A proline in a helix of the target, an archaeal DUF2769 domain-containing protein, lay where the starting nanobody's CDR1 and CDR3 loops met.

Target sequence: MEGMKDMSEEERTQAIEKIKEVCKTFCGECPSYKGTGETELAFCALGKSNAIKEEKGCLCPSCPITGQMSLRWNYYCTRGAGKEQSAAGNAEK

Starting nanobody: QVKLEESGGGSVQTGGSLRLTCAASGRTSSINTIGWFRQAPGKEREFVSGIELRYGRTGYADSVKGRFTISRDNAKNTVDLQMNSLKPEDTAIYYCAAYVVTIYPGYFDYYAYWGQGTQVTVSS

A model of the two together, with the target as the first chain:
Amino acid sequence: MEGMKDMSEEERTQAIEKIKEVCKTFCGECPSYKGTGETELAFCALGKSNAIKEEKGCLCPSCPITGQMSLRWNYYCTRGAGKEQSAAGNAEK
Amino acid sequence: QVKLEESGGGSVQTGGSLRLTCAASGRTSSINTIGWFRQAPGKEREFVSGIELRYGRTGYADSVKGRFTISRDNAKNTVDLQMNSLKPEDTAIYYCAAYVVTIYPGYFDYYAYWGQGTQVTVSS
Repeated sequence: MEGMKDMSEEERTQAIEKIKEVCKTFCGECPSYKGTGETELAFCALGKSNAIKEEKGCLCPSCPITGQMSLRWNYYCTRGAGKEQSAAGNAEK
Repeated sequence: QVKLEESGGGSVQTGGSLRLTCAASGRTSSINTIGWFRQAPGKEREFVSGIELRYGRTGYADSVKGRFTISRDNAKNTVDLQMNSLKPEDTAIYYCAAYVVTIYPGYFDYYAYWGQGTQVTVSS
């Protein structure tokens, strides 16, 4: 998570809330997200969803947040946050 | 500081094609993503397609996958949306938006700049 690793807990919390505002436009409209009952966002930073089970398409590659953070995976909602996917050696997209 | 201008809209029959262009000016090096959105009468604005400009990665709404292609032209500072196999349900005002995101230690902000929209009408 480039750009966030030296933040205080308060700074990180504020950044996550702002990231979620952008997420409403991308993850919130994602085919894999809609209709699942999931209310959380920012899976690229916070980790995978407990509610999203199917990979029906992903908008994260086009998302400005993941690009700015140099996060090059997808399906963070089902596969885990960027740090988890990096540690797992998942293929970059 | 970013201005967007859409062009290429118009009327076409079902099965036809159109190519929309989003031309960006101003502080264009700060743009992280350019996206296309559309709004049909009586409906909410919806995401159509986007291209993240750092890595060139793209995304598509499920309803347009396989029919629409987003691409960029760095020399012209434009992003195009090629729309093939058009259907009456694609009729809408199409908007481009540019997202600018700034992240560094202790700071996060974003802003979205919007074009004025271009009409696409697909007749049966």

This residue, Pro64, touched binder Asn32, Thr33, Tyr99 and Val101 (numbering is sequential along each chain, with no antibody scheme). However plausible, all structures and binding effects here were computed rather than measured. Each step modified the incumbent, the best design so far.

## Step 1: E52Y/Y99W

Binder Glu52 lay against target Ser62 and Gly67, and binder Tyr99 against Phe26 and Pro64. In the prediction, E52Y/Y99W appeared to boost binding, and it became the incumbent. Both positions kept their partners, while Tyr52 also reached target Pro64 and Trp99 hydrogen-bonded to Thr25. Either larger side chain could have supplied the gain.

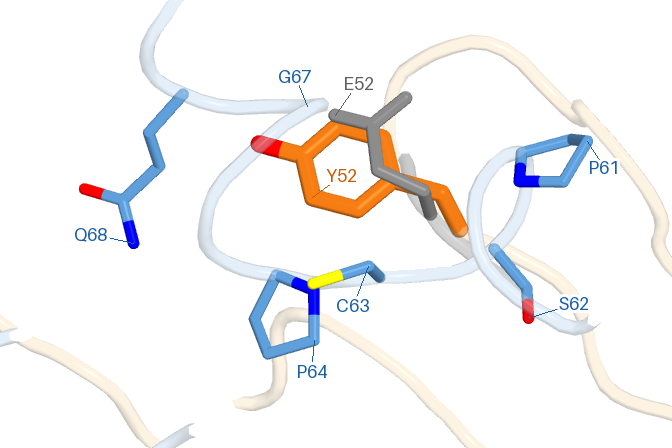
E52Y beside target Ser62, Pro64 and Gly67, with the old side chain gray, the new one orange and target residues blue. Here and below, any dashes link polar atoms that lie close in one sampled model; the discussion ignores those that don't recur across predictions.

## Step 2: R57Y/P105F/F108P

Binder Arg57 touched target Pro61, Pro105 had no stable partner, and Phe108 covered target Lys18, Ile19 and Val22. Per the model, R57Y/P105F/F108P probably impaired recognition severely. No reliable pose emerged, so contacts could not explain the loss, although removing an aromatic ring from a helical surface is a plausible contributor.

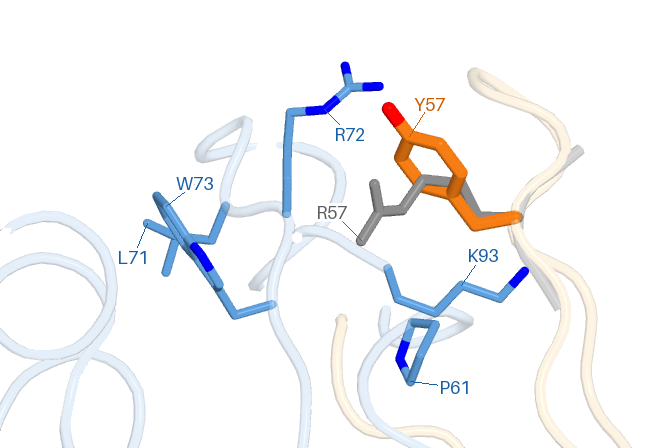
R57Y near target Pro61 and Arg72, with the variant overlaid on the earlier pose.

## Step 3: Y52N

The Y52N variant replaced the binder ring spanning target Ser62, Pro64 and Gly67. It was predicted to be the weaker binder. Asn52 retained only Ser62, probably being too short to cover the patch.

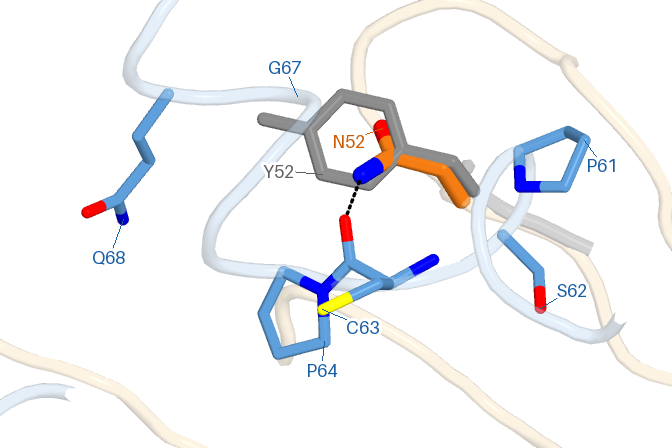
Y52N beside target Ser62, Pro64 and Gly67.

## Step 4: Y52M

Y52M placed a longer, flexible side chain at the same three-residue patch. The model suggested that it left affinity lower than the incumbent's. Binder Met52 reached target Ser62 and Gly67 but also missed Pro64, pointing to the value of an aromatic face against proline.

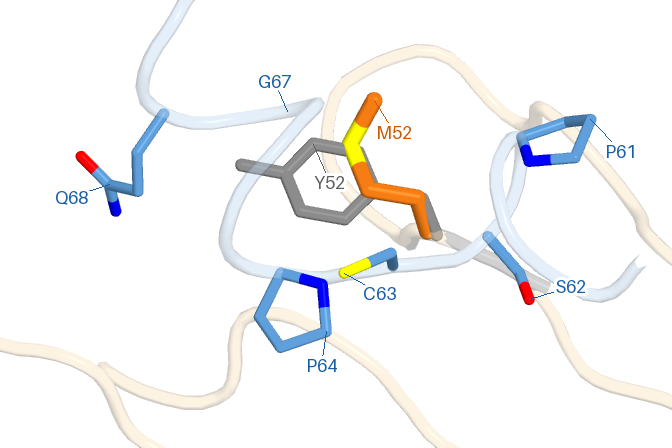
Y52M beside target Ser62, Pro64 and Gly67.

## Step 5: G59F

Binder Gly59 only grazed target Cys58 and Ser62. As modelled, G59F probably impaired binding. Phe59 met target Pro61 and Ser62, but the pose moved, and binder Thr33 lost its hold on Phe26 and the Ser62 backbone. There may have been too little room for a ring.

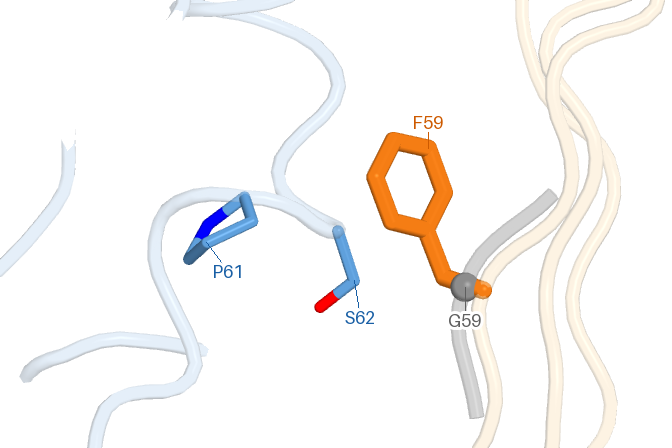
G59F near target Pro61 and Ser62, with the old binder overlaid on the new pose.

## Step 6: N32V/W99L

Binder Asn32 and Trp99 both touched target Pro64, and the tryptophan also engaged Thr25 and Phe26. N32V/W99L was evaluated, and the computed call was strongly unfavorable. The variant could not be placed with confidence, leaving the cause uncertain, though leucine offers neither the indole's breadth nor its hydrogen-bond donor.

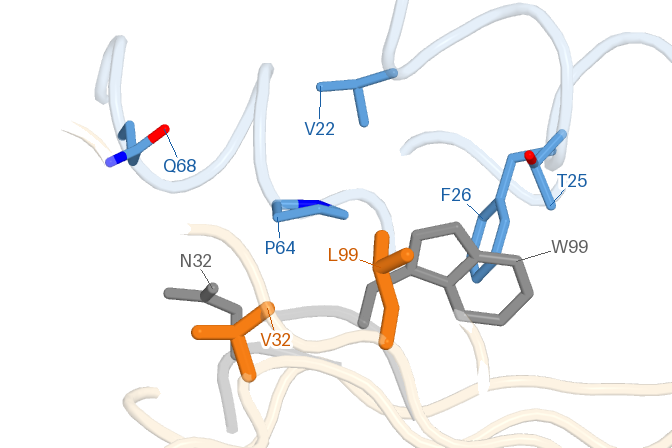
N32V/W99L with target Thr25, Phe26 and Pro64.

## Step 7: T33S

Binder Thr33 rested on target Phe26 and Pro64 and hydrogen-bonded to the Ser62 backbone. T33S appeared to boost predicted binding and was carried forward. Ser33 kept only the hydrogen bond, while binder Phe47 gained target Phe26 and binder Ala61 gained Pro31. Removing a methyl group may have let the framework settle closer.

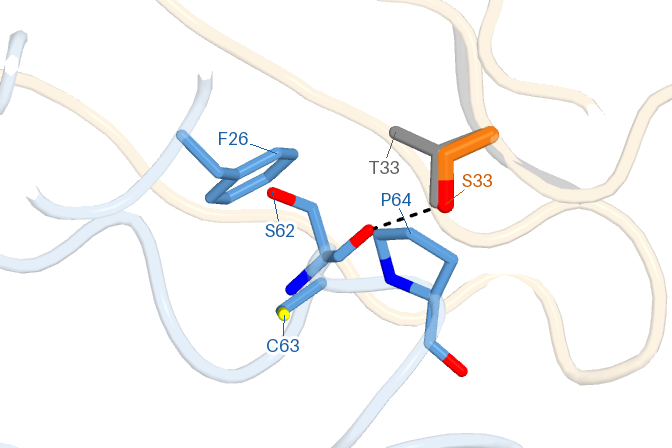
T33S beside target Phe26, Ser62 and Pro64.

## Step 8: Y110F

Binder Tyr110 touched only target Val22. Per the model, Y110F probably enhanced recognition, and it joined the incumbent. Phe110 lay across target Glu21, Val22 and Thr25, suggesting that the ring fitted this helix better without a hydroxyl to accommodate.

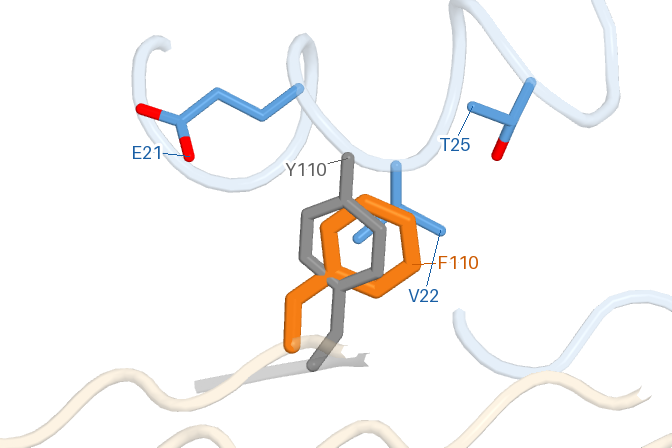
Y110F against target Glu21, Val22 and Thr25.

## Step 9: Y55R

The Y55R variant replaced a binder tyrosine that just brushed target Gly67. It was predicted to be much the weaker binder. Arg55 sat near target Arg72, where positive charges probably repelled, and the framework contacts gained in step 7 disappeared.

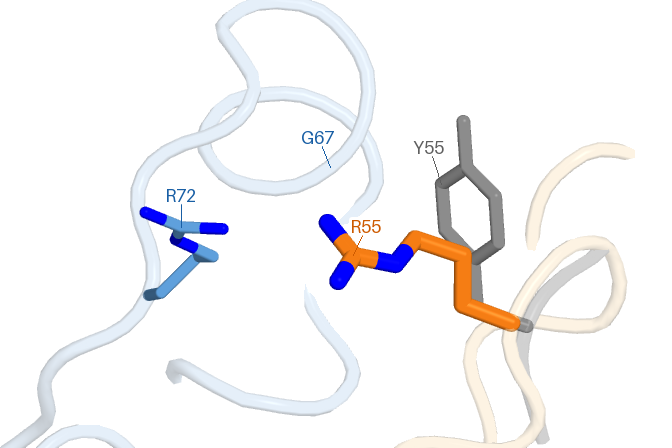
Y55R near target Gly67 and Arg72.

## Step 10: Y52I/I103F/F110L

Binder Tyr52 covered the target's Pro64 patch, Ile103 touched its Met1 and Ile19, and Phe110 its Glu21, Val22 and Thr25. The model suggested that Y52I/I103F/F110L left affinity far lower. In a shifted pose, Ile52 traded target Pro64 for Cys63, Phe103 met only Gly3, and Leu110 lay on Val22, Pro64 and Ile65. Losing two well-seated rings may have unsettled the interface.

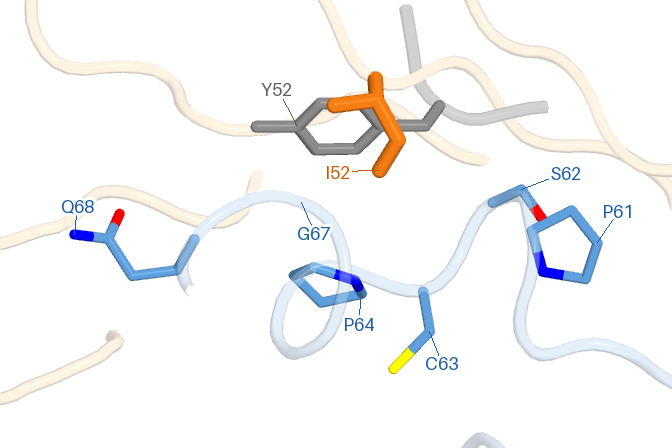
Y52I beside target Ser62, Cys63, Pro64 and Gly67.

## Step 11: S33L/V101T

Binder Ser33 hydrogen-bonded to the target's Ser62 backbone, while Val101 touched target Val22 and Pro64 and bonded through its backbone to Gln68. S33L/V101T was predicted to impair binding greatly. The nanobody shifted, with Leu33 on target Pro64 and Thr101 touching only Gln68. Leucine cannot make serine's side-chain hydrogen bond, and threonine probably suited the nonpolar patch less well.

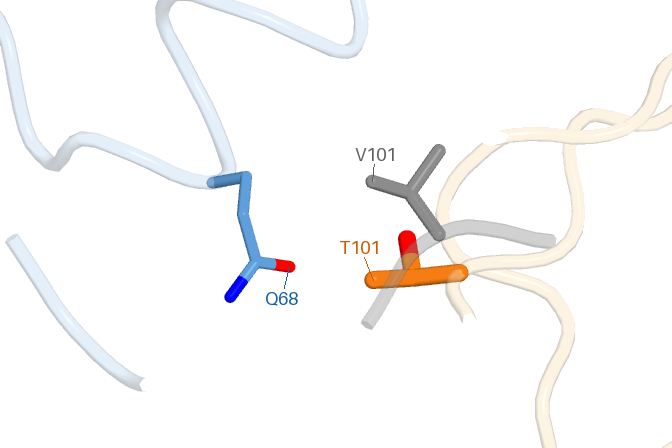
V101T near target Gln68, with the old binder overlaid on the new pose.

## Step 12: I103F/F110I

I103F/F110I altered the binder residues lying on target Met1 and Ile19 and on Glu21, Val22 and Thr25, respectively. The computed call was strongly unfavorable. Phe103 moved to target Gln68, Ile110 touched Lys18 and Val22, and binder Trp99 lost its hydrogen bond to Thr25. Both replacements were hydrophobic, so shape probably mattered.

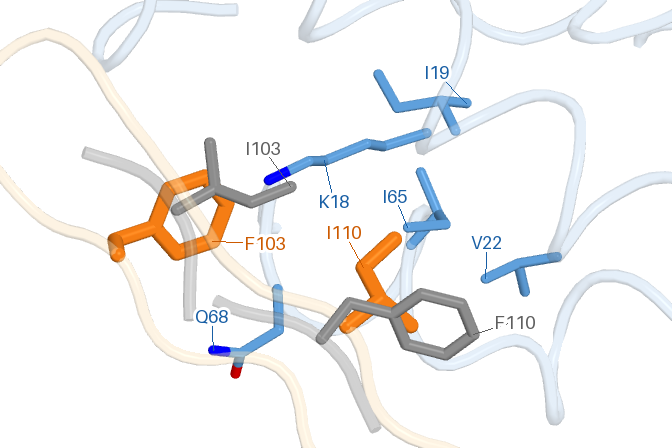
I103F/F110I near target Lys18, Val22 and Gln68, with the old binder overlaid on the new pose.

## Step 13: N32D

Binder Asn32 rested against target Pro64. In the prediction, N32D appeared to compromise binding. Asp32 hydrogen-bonded to target Gln68 instead, and binder Arg57 came near the like-charged Arg72. The new bond may not have repaid the lost packing.

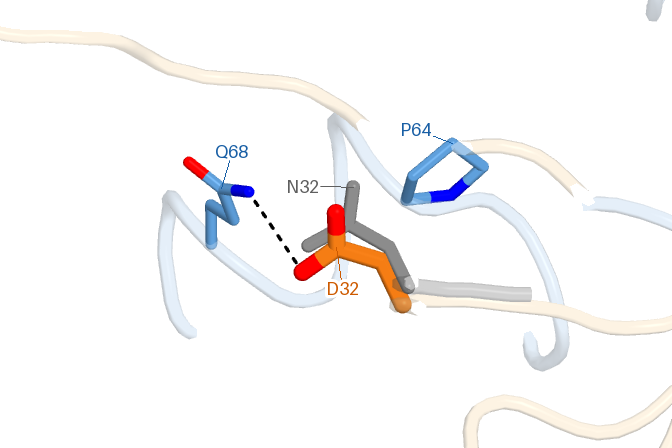
N32D beside target Pro64 and Gln68.

## Step 14: I51S/R57Y/F110Q

Binder Ile51 skimmed the target's Ser62, Arg57 touched its Pro61, and Phe110 spanned its Glu21, Val22 and Thr25. Per the model, I51S/R57Y/F110Q probably impaired recognition severely. The first two positions kept their partners, but Gln110 retained only target Val22. Lost ring packing could have contributed, as could removing Ile51, which normally supports a nanobody's core.

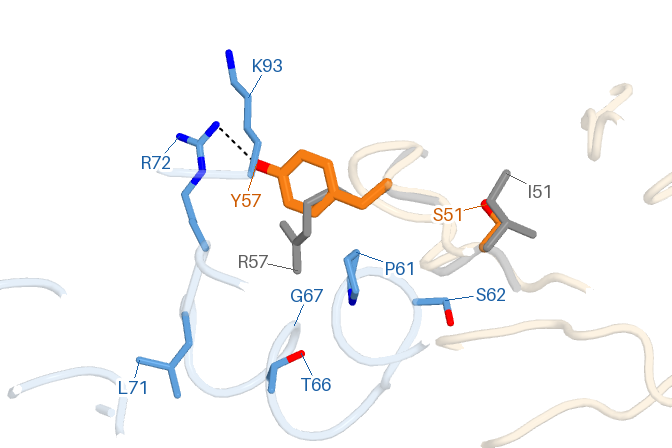
I51S/R57Y near target Pro61, Ser62 and Arg72.

## Step 15: Y52L/G59Q

The Y52L/G59Q variant replaced the binder's ring on the Pro64 patch and its glycine bordering target Cys58, Leu59 and Ser62. It was predicted to bind far more weakly. Gln59 touched target Pro61 and bonded to the Cys58 backbone, but Leu52 missed Pro64, and framework contacts with target Phe26 and Glu29 were lost. Both positions had resisted change singly, so both may have contributed.

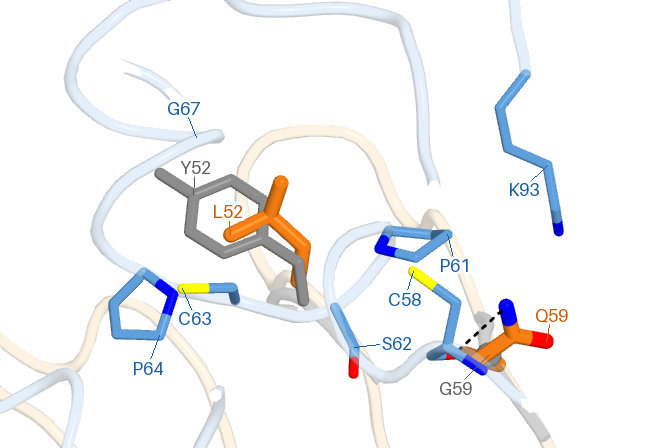
Y52L/G59Q with target Cys58, Pro61, Ser62 and Pro64.

## Step 16: N32D/Y55R/A112L

Binder Asn32 touched target Pro64, Tyr55 grazed target Gly67, and Ala112 had no lasting contact. The model suggested that N32D/Y55R/A112L left affinity higher than before, and it became the incumbent.

Leu112 reached target Thr25, Asp32 stayed on Pro64, and Arg55 now formed a salt bridge with target Glu2, which binder Tyr52 and Arg54 also engaged. N32D and Y55R had each been unfavorable alone, so their effects apparently depended on context. The leucine may have steadied an arrangement that gave the arginine an acidic partner, but it was never tested separately.

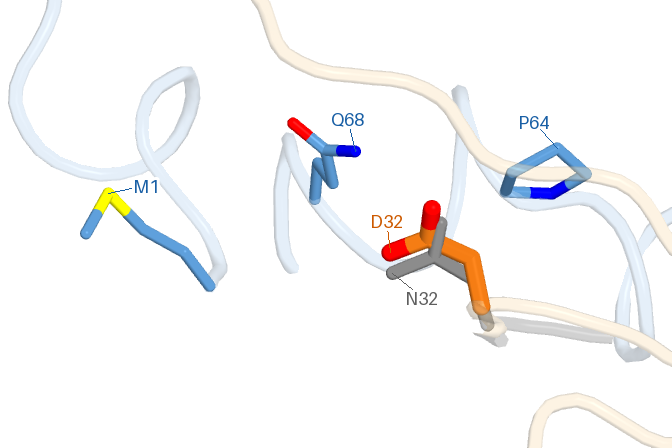
N32D with target Met1, Pro64 and Gln68.

## Step 17: Y52W/R57P/Y104F

Binder Tyr52 covered the Pro64 patch and bonded to target Glu2. Arg57 engaged target Pro61, Arg72 and the Lys93 backbone, while Tyr104 brushed target Met1 and Met7. As modelled, Y52W/R57P/Y104F probably impaired binding. Trp52 lost Glu2 and Pro64, Pro57 kept only Pro61, and Phe104 had no stable partner. Binder Arg55 also lost its salt bridge, suggesting that the CDR2 network had loosened.

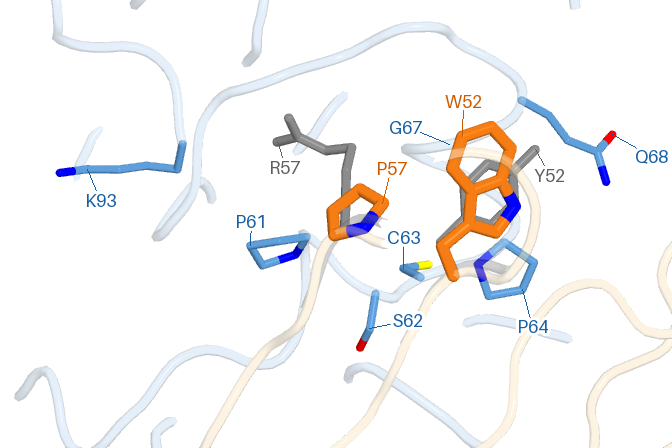
Y52W/R57P near target Pro61, Ser62, Pro64 and Lys93.

## The resulting design

The best design came from step 16 and carried N32D/T33S/E52Y/Y55R/Y99W/Y110F/A112L. It was predicted to bind far better than the start, with a confidently modelled interface.

Final sequence: QVKLEESGGGSVQTGGSLRLTCAASGRTSSIDSIGWFRQAPGKEREFVSGIYLRRGRTGYADSVKGRFTISRDNAKNTVDLQMNSLKPEDTAIYYCAAWVVTIYPGYFDFYLYWGQGTQVTVSS

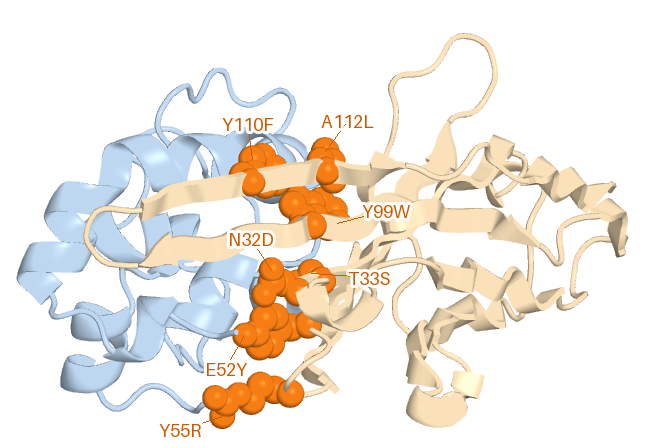
The final complex, with the target pale blue, the binder pale orange and side chains that differ from the start as orange spheres.

The predictions favored aromatic cover of two neighboring target surfaces: binder Tyr52 and Trp99 around Pro64, and binder Phe108 and Phe110 along the helix bearing Val22. Nonpolar Val101 bridged these surfaces, and Leu112 extended the cover at target Thr25. Small residues were preferred at binder positions 33 and 59, with serine preserving a hydrogen bond to the target backbone. At the edges, binder Arg54 and Arg55 paired with target Glu2, while framework Glu44 and Arg45 paired with target Lys34 and Glu29.

The predictions disfavored replacing Tyr52, adding bulk at position 59, and placing Arg55 beside target Arg72 without an acidic partner. Variants lacking an aromatic ring at binder position 99, 108 or 110 also fared much worse, although each carried other substitutions.